Side-chain substitutions in a minibinder against an ABM domain

The site on this ABM domain-containing protein from Actinomycetota poses a mixed chemical problem. Its helices, loops and strands present hydrophobic side chains alongside acidic groups and backbone atoms, so a binder must cover nonpolar surface while leaving polar groups with partners. All structures and binding outcomes described here are computed, not measured.

Target sequence: MPVVVVATMTAKPESVDLVRDACTQAIEAVHGEPGCQLYALHEADRTFVFVEQWADADALQTHSTAPAIGTLFGTIGEHLDGAPDIKMLAPVVAGDPAKGQLRP

Starting design, a 93-residue minibinder: MSRKEFILEAVREQLEALKTRTHEYVAFHLIQILMAEYYRENPEKPVVSTFEFSEGYSDPVKEFVELIRNKKIKSKEEIREALEKLLEKIEAE

Computed backbone of the complex, before any changes:
Amino acid sequence: MPVVVVATMTAKPESVDLVRDACTQAIEAVHGEPGCQLYALHEADRTFVFVEQWADADALQTHSTAPAIGTLFGTIGEHLDGAPDIKMLAPVVAGDPAKGQLRP
Amino acid sequence: MSRKEFILEAVREQLEALKTRTHEYVAFHLIQILMAEYYRENPEKPVVSTFEFSEGYSDPVKEFVELIRNKKIKSKEEIREALEKLLEKIEAE
Repeated sequence: MPVVVVATMTAKPESVDLVRDACTQAIEAVHGEPGCQLYALHEADRTFVFVEQWADADALQTHSTAPAIGTLFGTIGEHLDGAPDIKMLAPVVAGDPAKGQLRP
Repeated sequence: MSRKEFILEAVREQLEALKTRTHEYVAFHLIQILMAEYYRENPEKPVVSTFEFSEGYSDPVKEFVELIRNKKIKSKEEIREALEKLLEKIEAE
């Protein structure tokens, strides 16, 4: 069963460009991880949001210990205002399947 | 690998990471690893807050999560001690 993750991070004012660049670089590696179905970065002011979909909970667990996420946190950790907020969610597919889910 | 073995390896890796990473990074990286493992065991129970998952773990893990949640860890030495204690207690389970 797919897992949807929403991870929200707030960069320190002086670090917005650094955090964006690091998040962008992580995307290429994460897209190559087994079971990654979506890993998409979004931005508003100093806030960065990853919207993610993983094929199952095992794929998400593997991602949690993979090099890319470790490198990302190692680069941006001191550049964030507070801890990231992470939600791990089950999709509720409703209506038109093309519009009612992030990925099939 | 068992949940116990997975958690032990994760803690050991974070103790190693502490040589080059801040205590905030190590604490949060371990928290998100524990969140992912909680969800893997309980896929019908979504995680809607970063720290709410700890009720699905044994007392040593819950105690560690509460230290981080309450911002009790303020240095590399403090998190090293907390991680070593966590490792020891989980090994004894």

The binder lays its second helix along the target's helical surface, and the following loop runs beside the target strand containing I86 and M88. Each trial is compared with the template, the best design up to that point. Substitutions always refer to binder residues.

In the first trial, the complex carrying T50->Y is predicted to be less stable than the template. In the binder's loop, T50 hydrogen-bonds to the backbone of target P84 and I86. The variant has no reliable modelled pose, but tyrosine probably holds its hydroxyl too far out to replace that of threonine.

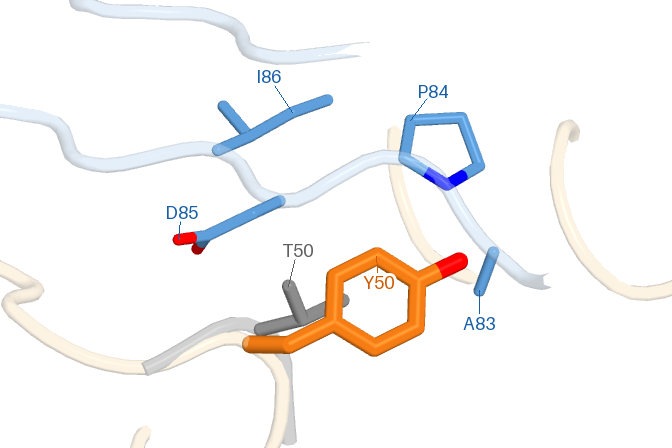
T50->Y near target P84 and I86, with the old side chain gray, the new one orange and target residues blue, as in all close-ups. These views use one predicted model apiece and draw its polar contacts as dashes; the text goes by what most predictions agree on, which may be fewer bonds.

With A36->Y/Y39->W, affinity is expected to fall sharply. Both positions lie on the second helix, A36 against target L60 and Y39 against target V3, A57 and M88. The variant cannot be placed with confidence. Two larger rings may crowd the interface, although neither can be blamed individually.

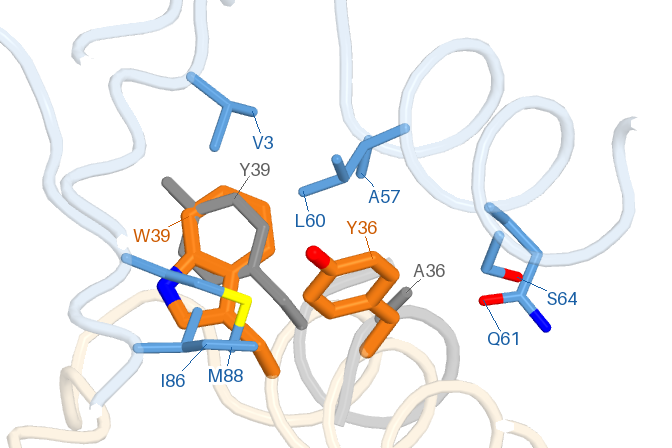
A36->Y/Y39->W near target V3, A57, L60 and M88.

With Y39->D, the predicted association holds. Aspartate still touches target M88 but no longer reaches V3 or A57. Binder P46 loses target L89 and V47 loses its backbone hydrogen bond to M88, while binder E24 gains target G77 and E78, and F28 gains G77. These shifts may offset one another. The template keeps Y39.

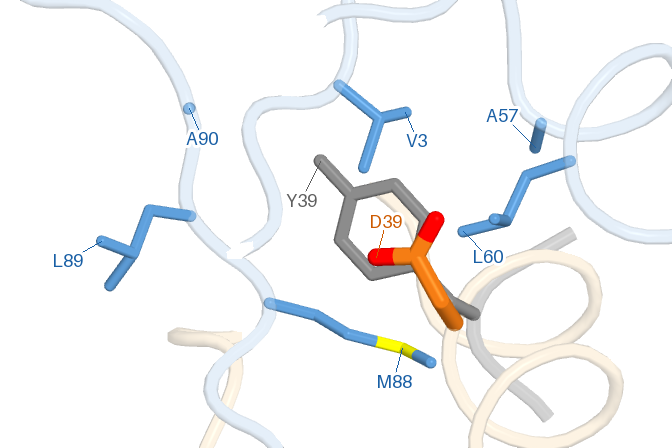
Y39->D near target V3, A57 and M88.

If we introduce Q32->K/R40->S, modelled binding becomes much looser. On the second helix, Q32 hydrogen-bonds to the backbone of target S64 and contacts F73, while R40 lies against target A57, D58 and Q61. No dependable pose emerges. Lysine may bring a charge into nonpolar surroundings, and serine may be too short to replace arginine, but their effects cannot be separated.

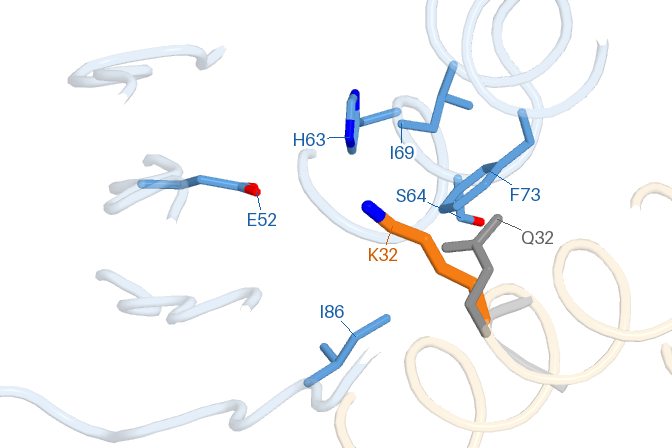
Q32->K near target S64, I69, F73 and I86.

Carrying H29->R, the complex is computed to be less stable than the template. H29, also on the second helix, hydrogen-bonds to the backbone of target S64 and rests against F73. The variant's placement is uncertain, though a long, charged arginine plausibly fits this spot less well than a compact polar group.

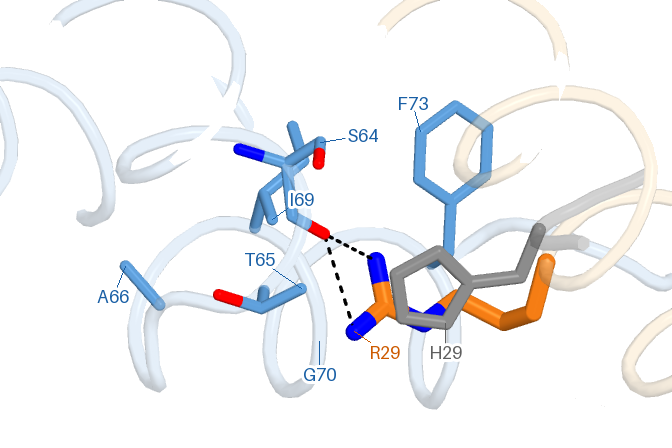
H29->R near target S64 and F73.

In the event of F28->L/A36->K, predicted affinity drops steeply. The helical F28 covers target A83 and P84, and A36 faces target L60. Leucine gives up the flat ring, while lysine puts length and charge beside a hydrophobic residue. Either could be responsible, and the model offers no trustworthy pose.

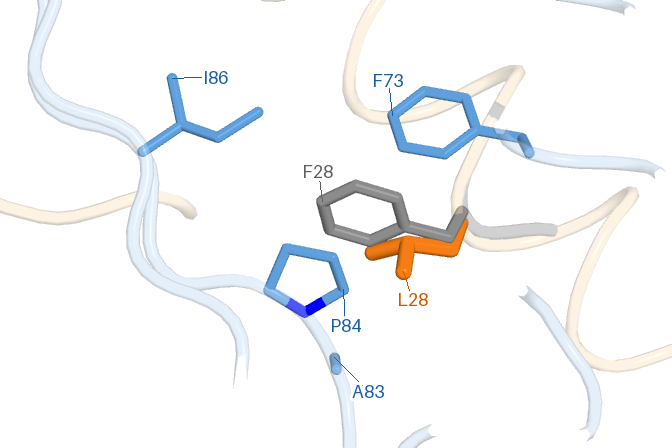
F28->L near target F73, A83 and P84, with the variant laid onto the template's pose.

With Y39->L, the modelled association is about unchanged. Leucine touches the same target residues as tyrosine, V3, A57 and M88. Together with the aspartate result, this suggests that position 39 does not need an aromatic ring. The template is retained.

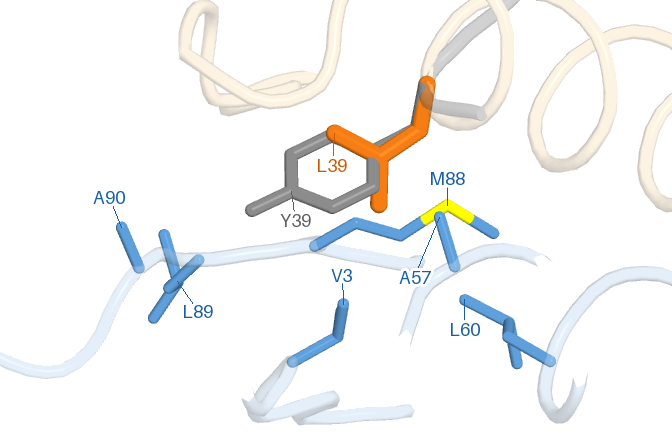
Y39->L near target V3, A57 and M88.

Introducing V47->I leaves predicted binding steady. Either loop residue lies against target M88 and forms a backbone-to-backbone hydrogen bond with it. That bond does not involve the side chain, and the extra carbon finds no new partner, so V47 stays.

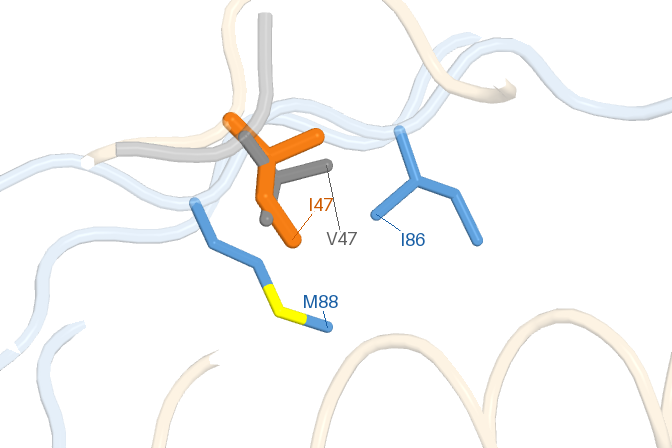
V47->I near target I86 and M88.

The complex carrying P46->K is predicted to be more stable than the template. In this loop, proline's contact with target L89 gives way to a backbone-to-backbone hydrogen bond with A90. Binder E24 also gains target G77 and E78, and F28 gains G77. Lysine has the backbone NH that proline lacks, so the benefit may come from the main chain more than from the charge. This variant becomes the template.

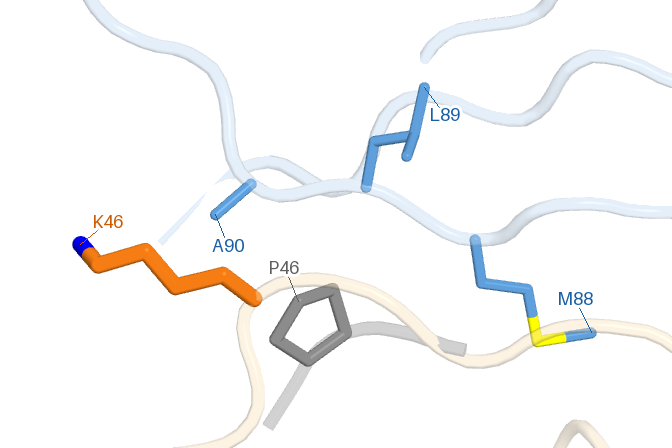
P46->K near target M88, L89 and A90.

With F28->Y/Q32->F, affinity is expected to increase. Y28 keeps the contacts that phenylalanine makes in the current template, with target F73, G77, L80, G82, A83 and P84, and adds a hydrogen bond to the G82 backbone. F32 gives up glutamine's hydrogen bond but still touches target S64 and F73, and now reaches H63, I69, I86 and M88. Its ring appears to fill a largely hydrophobic space between the target's helices and strand. The gain belongs to the pair, and both substitutions are carried forward.

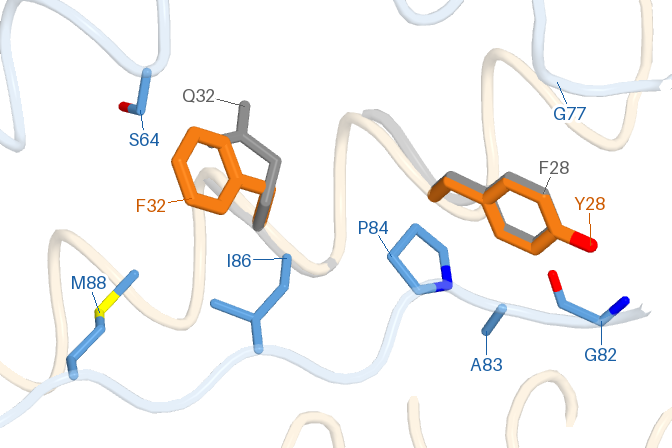
F28->Y/Q32->F near target S64, G82, P84, I86 and M88.

With H29->Q, the computed association holds. Glutamine preserves the hydrogen bond to the target's S64 backbone and the contact with F73, suggesting that a neutral donor of moderate size suffices. Binder V47 gains target L89 and V48 bonds to the M88 backbone, while binder F6 loses target Q61 and T65, and R21 loses G74. H29 remains in the template.

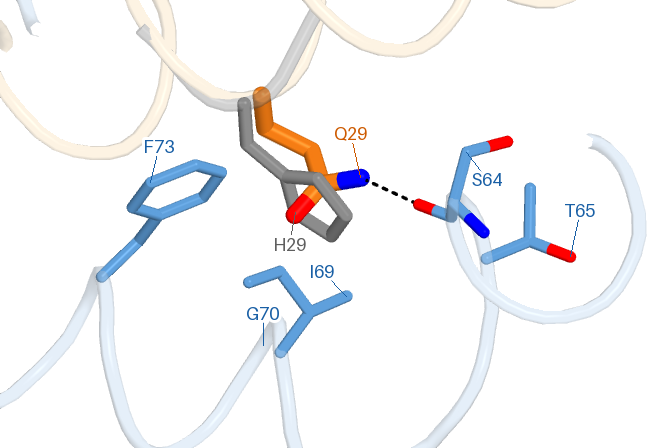
H29->Q near target S64 and F73.

If we introduce T22->N, the prediction is tighter binding. In the loop before the second helix, threonine only grazes target E78, whereas asparagine hydrogen-bonds to it. The amide probably reaches the acidic group more readily than the shorter hydroxyl side chain does. N22 joins the template.

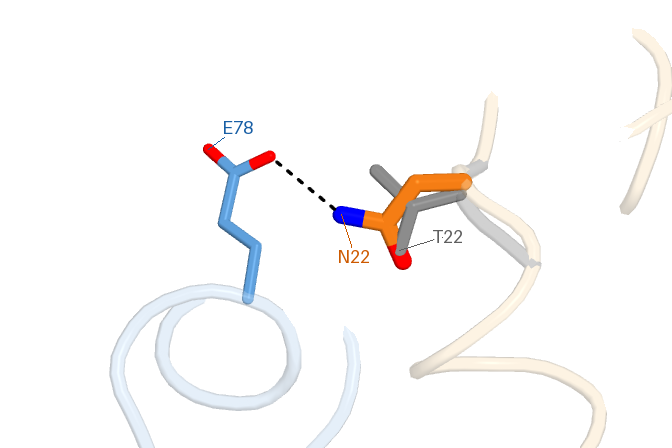
T22->N near target E78.

Carrying A36->V, the modelled complex is less stable than the template. Alanine touches target L60, and valine extends to Q61, S64 and M88 as well. Binder R40 loses target D58 but gains a hydrogen bond to Q61, and V47 gains contact with M88. The added contacts do not explain the decline. A branched side chain may be too bulky here, and valine is also less suited to a helix than alanine.

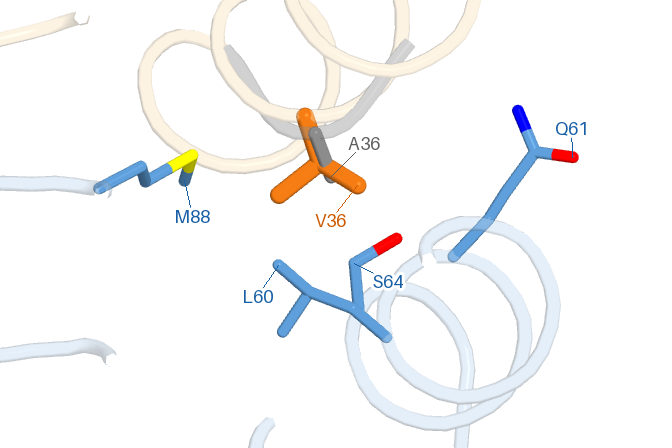
A36->V near target L60, Q61, S64 and M88.

In the event of M35->Q/E44->G, predicted affinity decreases. On the second helix, Q35 keeps methionine's contacts with target I86 and M88 and adds a hydrogen bond to the I86 backbone. In the loop, E44 has no consistent partner and G44 only brushes target A90. Binder V47 gains target K87, while A36 loses L60. The cost could come from a polar amide on hydrophobic surface, a more flexible loop, or both.

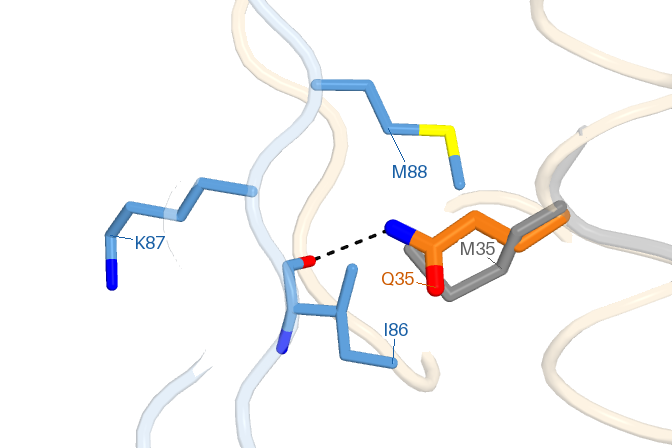
M35->Q near target I86, K87 and M88.

With R3->E/K46->P, the association is predicted to deteriorate greatly. Position 3, on the binder's first helix, makes no lasting target contact with either residue. Proline at 46 trades target A90 for L89, binder V47 gains M88, and F6 loses T65. The direction agrees with the earlier gain from P46->K, but the charge reversal may contribute indirectly.

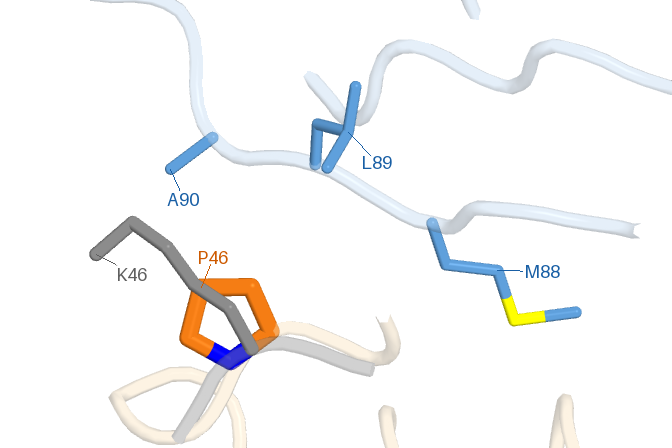
K46->P near target M88, L89 and A90.

Introducing E24->A/A36->V gives much looser predicted binding. Early in the second helix, A24 keeps target G77 but loses glutamate's contact with E78, and V36 again meets target L60, Q61, S64 and M88. Binder N22 gains a hydrogen bond to the target's G74 backbone, H23 bonds to E78, and Y25 reaches T71. Meanwhile binder F6 loses target Q61 and T65, and R21 loses G74. The drop exceeds that for A36->V alone, suggesting an added cost from E24->A, at least in this combination.

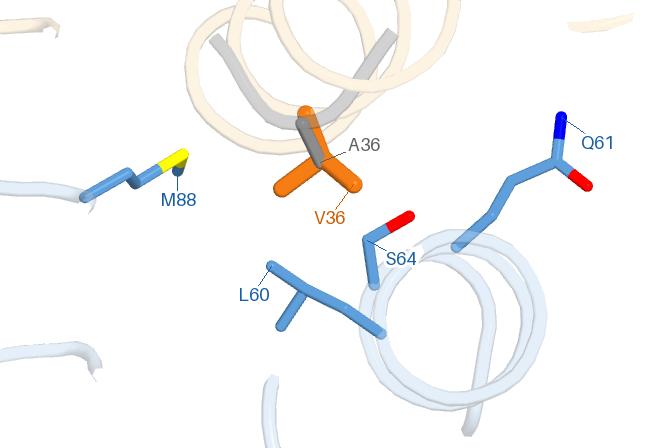
A36->V near target L60, Q61, S64 and M88, in the variant that also carries E24->A.

The best design overall carries T22->N/F28->Y/Q32->F/P46->K. It is predicted to bind far better than the starting design, and its interface is modelled with confidence.

Final design: MSRKEFILEAVREQLEALKTRNHEYVAYHLIFILMAEYYRENPEKKVVSTFEFSEGYSDPVKEFVELIRNKKIKSKEEIREALEKLLEKIEAE

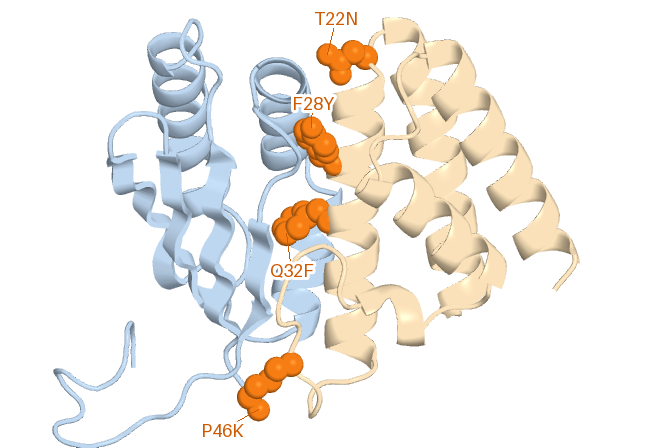
The final complex, with the target pale blue, the binder pale orange and side chains that differ from the start as orange spheres.

For this target, the predictions favor an aromatic core on the binder's second helix. Tested as a pair, Y28 covers the target surface from F73 to P84 and bonds to the G82 backbone, while F32 sits among target I69, F73, I86 and M88. Beside them, the model prefers a small alanine at 36 against target L60, and the hydrophobic M35 is worth keeping against I86 and M88. Around this core it favors well-placed polar groups: asparagine at 22 for target E78, histidine or glutamine at 29 for the S64 backbone, and threonine at 50 for the P84 and I86 backbone. The final model also retains binder E24 beside target G77 and E78, and shows a salt bridge from binder R40 to target D58. Along the target's strand, backbone pairing appears important, with lysine preferred to proline at 46 and either valine or isoleucine accepted at 47. Position 39 tolerates tyrosine, leucine or aspartate.

The predictions argue against added bulk at 36, arginine at 29 and tyrosine at 50. Lysine at 32, serine at 40, leucine at 28, glutamine at 35 and alanine at 24 are suspect, though each appears only alongside another substitution. Extra contacts or hydrogen bonds do not by themselves ensure better predicted binding.